# Side-chain substitutions in a minibinder against a bacterial mRNA interferase

The target is a bacterial mRNA interferase: MKMKSDEPAEVRRGDILWINCDPSVGAEPRKTRTCLVVSNDLANRFGQAVTVIPTQRYSAERARRAYMVDLRGPRSDLPSARVANASMIMTYDRSRIAARAGRVSRETLRAVDSALALHLGIEAAREAG

The starting binder is: MTRLQKRAVEQALEFKKQGWDIDIKSVEENEPDIIQVYLYNGNSVVFLYDEEKDTLTGWYIKA

Computed backbone of the complex, before any changes:
């Protein structure tokens, strides 16, 4: 078994990252958690921050919720079954990025786009997607 | 410690044998499938548990 350790040189939309979420408050994610990158790649390449949504352990009950996106997919590169919580959008400084855990498929990203648009009240974006 | 926490510690000690800088300070469960092993150097090893395959995958996390 090999330990993984690489801080990613480049962060892209659709990456799953280990994020050091502390310090945090209230309902915000805590500790070191996996998060899905949802910021665009220009912002990711040239910005000082990354916008993400946290992931949680998969369950069928969670996956039925409107803002939860099942990240399993035949083409997803994930070490375990997870769902992404599109209702908990966070922007973190890049220094909080600890490692890359995997990547989701383009098909999964389209589902994430729909969940984000629903949560944010963006109707025109859903029609365009 | 829970069963998964014990397994995470055992795996971290195996990584120590492989040459990683691992002196375990404490262990906690961040989520039912995420175990974080904190080290005296301020870093940690985080494990993600895949229940379907019954496997742990570990990352070395710098503070």
């Amino acid at each position: 078994m090999k330990m993984k350790s690489d801080e990613p040189a480049e962060v892209r939309r659709g990456d799953i990252l280990w994020i050091n979420c502390d310090p945090s408050v209230g309902a915000e994610p805590r500790k070191t958690r996996t998060c899905l990158v949802v910021s665009n790649d220009l912002a990711n390449r040239f910005g000082q921050a990354v916008t993400v949504i946290p992931t949680q352990r998969y369950s069928a009950e969670r996956a039925r919720r409107a803002y939860m996106v099942d990240l399993r997919g035949p083409r997803s590169d994930l070490p375990s079954a997870r769902v992404a919580n599109a209702s908990m959008i966070m922007t973190y400084d890049r220094s909080r990025i600890a490692a890359r855990a995997g990547r989701v498929s383009r098909e999964t990203l389209r589902a994430v786009d729909s969940a984000l648009a629903l949560h944010l009240g963006i109707e025109a974006a859903r029609e365009a997607g | 410690m829970t069963r998964l926490q014990k397994r995470a510690v055992e795996q971290a000690l195996e990584f120590k044998k492989q040459g990683w800088d691992i002196d375990i300070k404490s262990v906690e469960e961040n989520e039912p499938d995420i175990i974080q092993v904190y080290l005296y150097n301020g870093n940690s090893v985080v494990f993600l548990y895949d229940e379907e395959k019954d496997t742990l995958t570990g990352w070395y996390i710098k503070a």

All structures and outcomes here are computed predictions, not measurements, and real binding may differ.

## Step 1: Gln11Tyr

With Gln11Tyr, the modelled complex seems more loosely bound. In the binder's first helix, glutamine and tyrosine both rest against target Met1, so the ring finds no new partner. Elsewhere, binder Leu48 loses contact with target Arg82. The starting design remains the current lead.

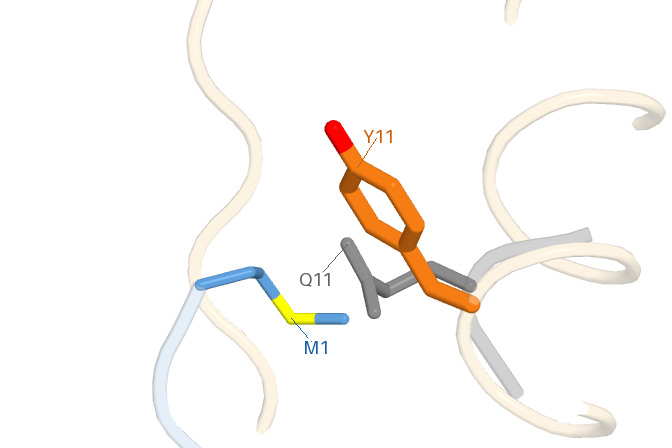
Gln11Tyr beside target Met1, with the old side chain gray, the new one orange and the target blue. Each close-up shows one of several predicted models, with close polar atoms joined by dashes; the description keeps to bonds found in a majority of the models.

## Step 2: Trp59Val

Relative to the current lead, Trp59Val sharply lowers predicted affinity and is discarded. From the binder's fourth strand, tryptophan lies against target Lys4, Trp18, Pro79 and Ala101 and hydrogen-bonds to the backbone of target Arg100. With valine, the binder cannot be placed reliably, probably because so small a side chain cannot span this surface.

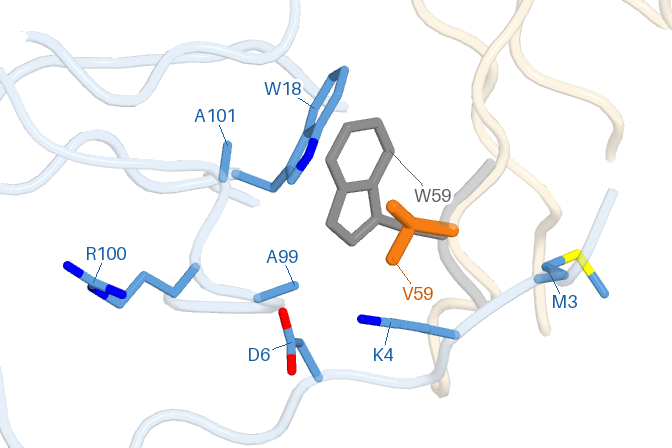
Trp59Val among target residues including Lys4, Trp18, Arg100 and Ala101.

## Step 3: Leu56Arg

With Leu56Arg in place, the target is predicted to be engaged far worse than by the current lead. This fourth-strand leucine only grazes target Met1, yet the variant has no dependable binding arrangement. The contacts do not explain the loss, although a charge here might disturb the binder's own fold. Leucine stays.

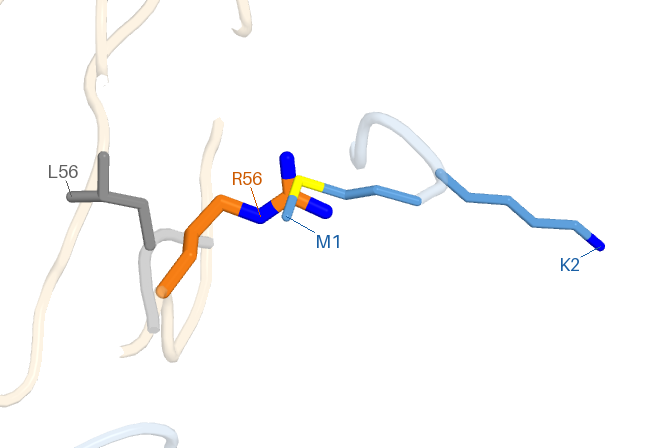
Leu56Arg near target Met1 and Lys2, with the variant superimposed on the earlier pose.

## Step 4: Pro32Asp

Of the current lead and the Pro32Asp variant, the better predicted binder is the variant. The loop proline hardly reaches target Arg57. Aspartate forms salt bridges with target Arg33 and Arg62, lies against Gln56 and Arg57, and hydrogen-bonds to the Arg57 backbone, while its own backbone bonds to target Arg82.

Neighbouring pairs shift: binder Asp33 gains a salt bridge to target Arg57, and binder Glu31 loses its bridge to target Arg33. A carboxylate plausibly suits this cluster of positive charges, and Asp32 is carried forward.

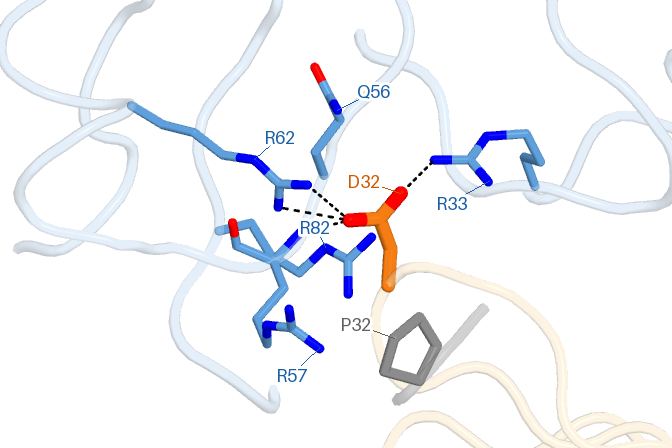
Pro32Asp with target Arg33, Gln56, Arg57, Arg62 and Arg82, the old binder superimposed on the new pose.

## Step 5: Gly58Pro

The verdict on Gly58Pro is that predicted binding is essentially unaffected. In the current lead, this fourth-strand glycine only brushes target Met3 and Lys4. Proline meets target Met1 and Met3 and makes a backbone hydrogen bond with Lys4. Its constrained ring generally fits strands poorly, which may offset these gains. The substitution is not kept.

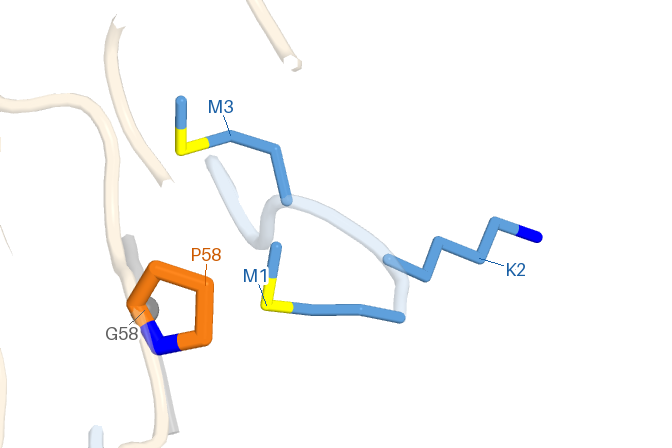
Gly58Pro beside target Met1, Lys2 and Met3.

## Step 6: Glu31Arg

The predicted effect of Glu31Arg on binding, judged against the current lead, is a large reduction. The loop glutamate has only marginal contact with target Arg33. The variant gains a backbone hydrogen bond to target Arg57, but that residue loses its packing with binder Asp32 and its salt bridge with binder Asp33. A positive charge beside the target's arginines probably unsettles the acidic loop, and Glu31 stays.

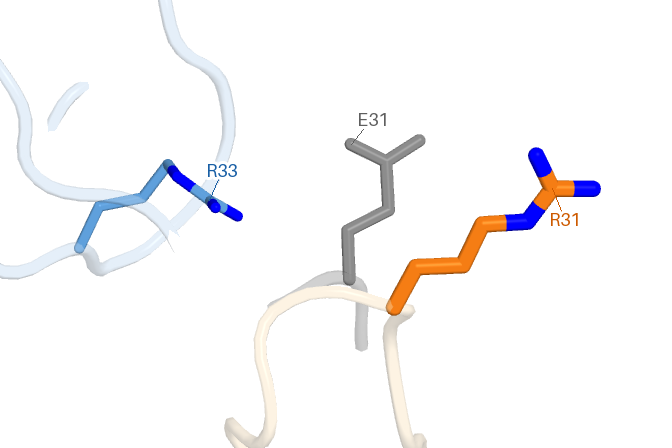
Glu31Arg beside target Arg33.

## Step 7: Asp32Glu

With Asp32Glu, the computed complex seems less tightly bound. The longer side chain keeps the salt bridge to target Arg62 but gives up the bridge to target Arg33 and the packing against Arg57. Since the charge is unchanged, the shorter reach of aspartate appears to fit this version of the loop better. Asp32 is retained.

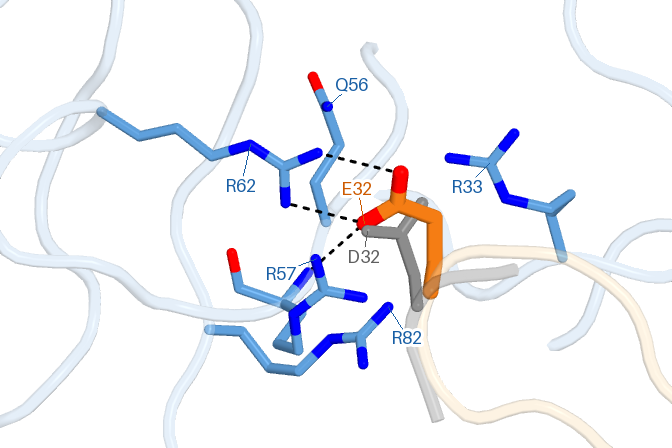
Asp32Glu among target Arg33, Gln56, Arg57, Arg62 and Arg82.

## Step 8: Gln11Tyr

Against a current lead that now carries Asp32, Gln11Tyr again lowers predicted affinity. Either helix residue touches target Met1, and nothing changes elsewhere, so the contacts leave the penalty unexplained. Glutamine stays.

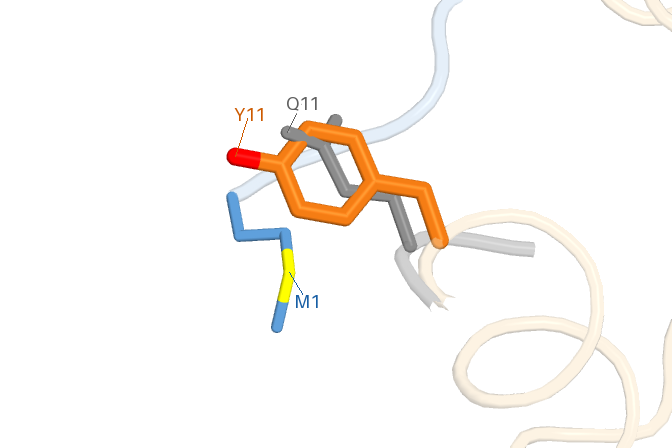
Gln11Tyr next to target Met1.

## Step 9: Gly58Ala

With Gly58Ala in place, the target is expected to be engaged better than by the current lead. Alanine turns a glancing contact into a backbone hydrogen bond with target Lys4, against which binder Thr57 now also rests. The backbones of binder Glu31 and Lys62 gain hydrogen bonds to target Arg57 and Asn20, respectively, although a few other contacts lapse.

Proline makes the same Lys4 bond without benefit, so that bond alone is an insufficient explanation. Alanine may steady the strand, being less flexible than glycine and less distorting than proline. Ala58 joins the current lead.

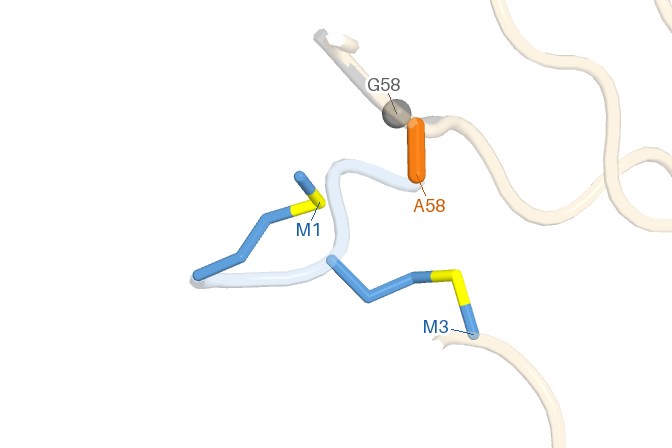
Gly58Ala beside target Met1 and Met3.

## Step 10: Trp59Phe

Between the current lead and the Trp59Phe variant, the prediction favors the current lead, which is kept. Phenylalanine preserves the packing with target Lys4, Trp18, Pro79 and Ala101 but no longer reaches Ala99. Lacking the indole NH, it also forfeits the hydrogen bond to the backbone of target Arg100. A smaller aromatic ring seems to do only part of the work of tryptophan.

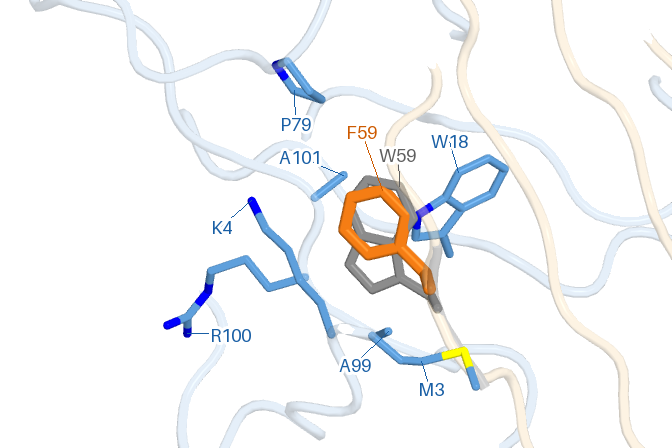
Trp59Phe among target residues including Lys4, Trp18, Pro79, Ala99, Arg100 and Ala101.

## Step 11: Trp59Gln

The verdict on Trp59Gln is much poorer predicted binding. Glutamine touches target Lys4, Trp18 and Ala99 and hydrogen-bonds to the Lys4 backbone, but loses target Pro79, Ala101 and the bond to Arg100. A flexible polar side chain apparently cannot replace a broad ring, consistent with valine also faring very badly and phenylalanine less so. Trp59 stays.

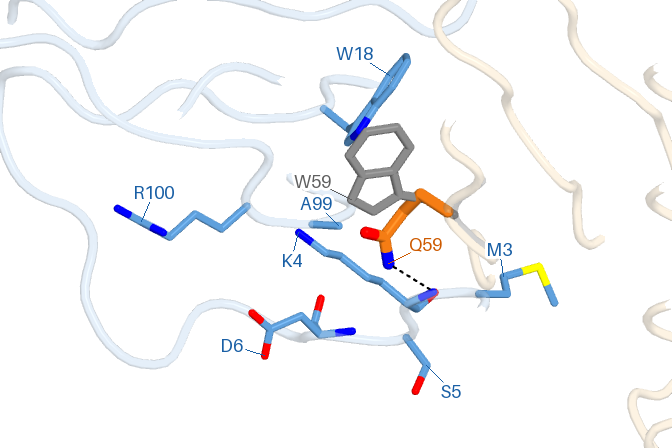
Trp59Gln among target residues including Lys4, Trp18, Ala99 and Arg100.

## Step 12: Asp32Glu

Judged against the current lead, which now includes Ala58, the predicted effect of Asp32Glu is about neutral. Glutamate keeps the salt bridge to target Arg62 and gains another to Arg57, while losing contact with target Arg33, Gln56 and Arg82. Binder Glu31 takes over the bridge to target Arg33, a compensation absent in step 7 that may explain the different outcome. The current lead keeps Asp32.

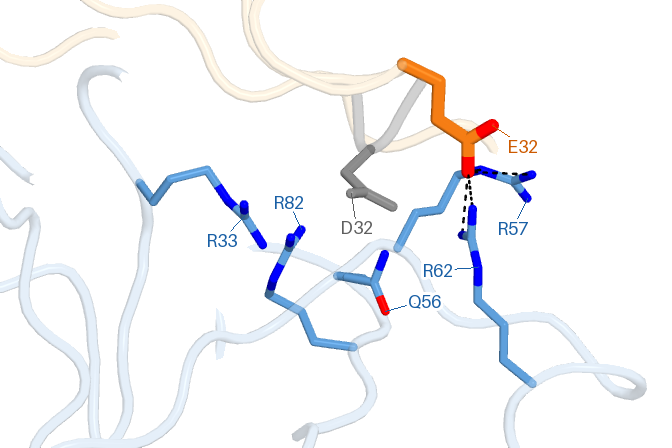
Asp32Glu with target Arg33, Gln56, Arg57, Arg62 and Arg82.

## Step 13: Ile61Met

With Ile61Met, the modelled complex seems more loosely held. In the binder's fourth strand, both residues lie against target Trp18 and Ala98, and methionine also reaches target Thr32. However, binder Val46 loses its own contact with that threonine, and binder Lys62 loses its backbone bond to target Asn20. The branched, strand-favoring isoleucine probably fits its neighbours better, and it is retained.

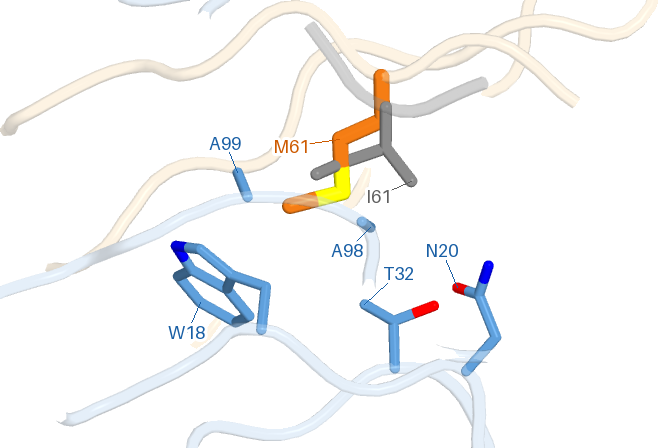
Ile61Met among target Trp18, Asn20, Thr32, Ala98 and Ala99.

## Step 14: Glu29Ser

With the current lead as the baseline, Glu29Ser raises predicted affinity. The glutamate, in the binder's first strand, has no lasting partner on the target, whereas serine makes a backbone hydrogen bond to target Lys31. Nearby, binder Asp32 trades its contacts with target Gln56 and the Arg57 backbone for packing and a salt bridge with Arg57, and binder Asp33 pairs with target Arg82. The benefit may be indirect, with removal of a long, unpaired acid letting the loop settle differently. Ser29 is carried forward.

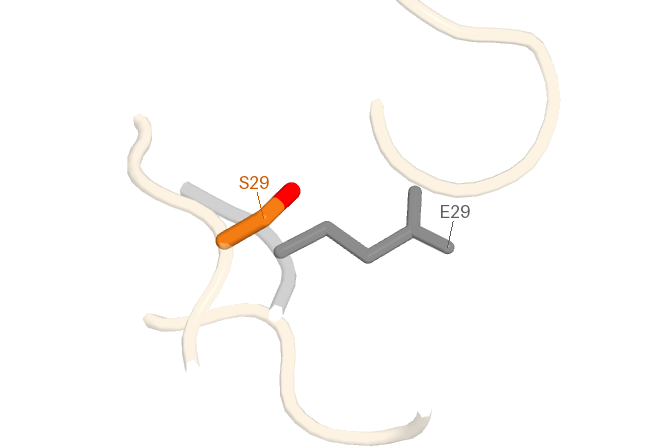
Glu29Ser, with no target residue close enough to be drawn.

## Step 15: Asp33Leu

With Asp33Leu in place, modelled engagement of the target is worse than with the current lead. At the start of the binder's second strand, aspartate forms a salt bridge with target Arg82. Leucine instead leans on target Arg57, which loses its salt bridge to binder Asp32, although that aspartate gains other contacts. Nonpolar packing seems a poor exchange for charge pairing here, and the substitution is dropped.

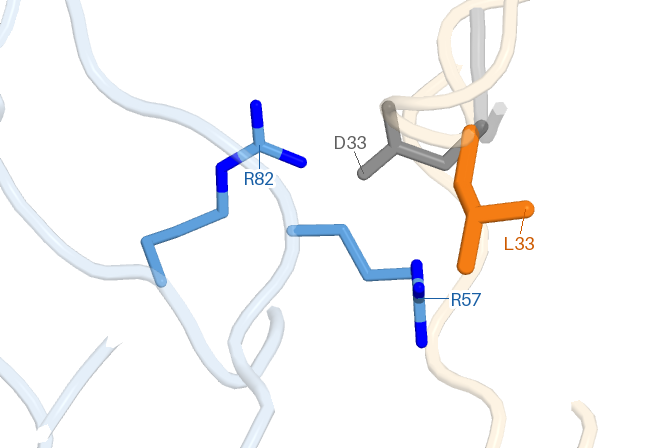
Asp33Leu beside target Arg57 and Arg82.

## Step 16: Asp33Glu

Of the current lead and the Asp33Glu variant, the better predicted binder is by far the current lead. Glutamate keeps the bridge to target Arg82 and adds packing, a salt bridge and a hydrogen bond with target Arg57. Meanwhile, binder Asp32 loses its packing with target Arg57 and its bridge to Arg62, and binder Gln36 loses its bond to the backbone of target Thr32. The longer acid may gain its contacts at its neighbours' expense, and it is not kept.

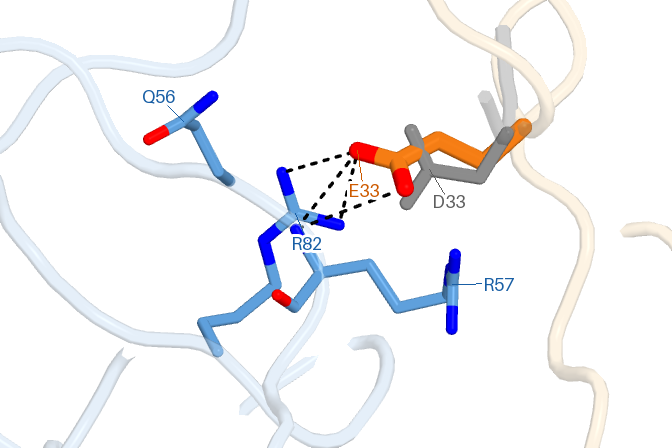
Asp33Glu beside target Gln56, Arg57 and Arg82.

## Step 17: Ser29Thr

The verdict on Ser29Thr is little change in predicted binding. Threonine only skims target Lys31 and lacks the backbone hydrogen bond seen with serine. This suggests that the gain in step 14 owes more to replacing glutamate with a small, neutral residue than to that bond. Serine stays.

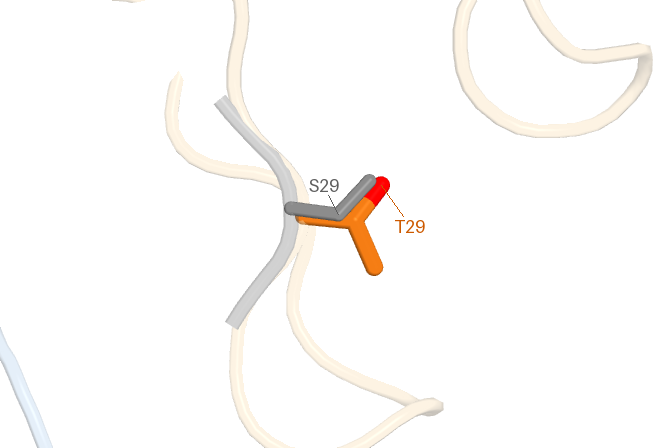
Ser29Thr, with no target residue near enough to be shown.

## The resulting design and what the target favors

The best design combines Glu29Ser, Pro32Asp and Gly58Ala. It is predicted to bind far better than the starting design, with a confidently modelled interface.

Its sequence is: MTRLQKRAVEQALEFKKQGWDIDIKSVESNEDDIIQVYLYNGNSVVFLYDEEKDTLTAWYIKA

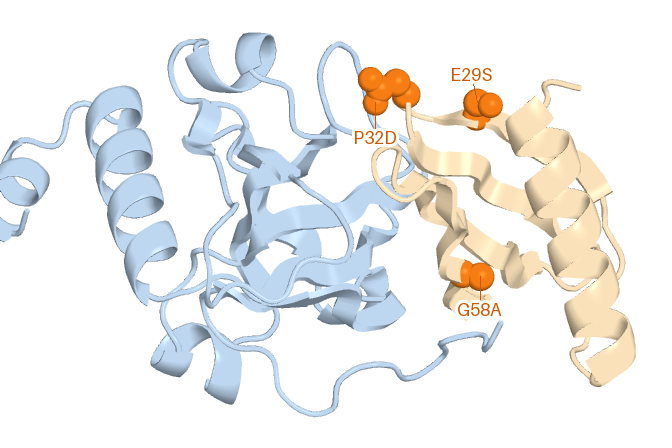
The whole final complex, with the target pale blue, the binder pale orange and the side chains of Ser29, Asp32 and Ala58 as orange spheres.

The predictions favor a binder that covers target Trp18 with nonpolar side chains, here Ile34, Val46, Leu48, Trp59 and Ile61. Position 59 does best with the broad ring and hydrogen-bond donor of tryptophan, and position 61 prefers isoleucine to methionine. Alongside, binder Ala58 and Tyr60 pair with the backbone of target Lys4, while binder Gln11, Phe15 and Trp20 cover the target's N-terminal residues.

Opposite target Arg33, Arg57, Arg62 and Arg82, the predictions favor the binder's acidic run of Glu31, Asp32 and Asp33, preceded by serine or threonine at position 29. Length matters as well as charge: glutamate at best matches aspartate at position 32 and is far worse at position 33. The predictions argue against arginine at binder positions 31 and 56, leucine at 33, tyrosine at 11 and smaller side chains at 59.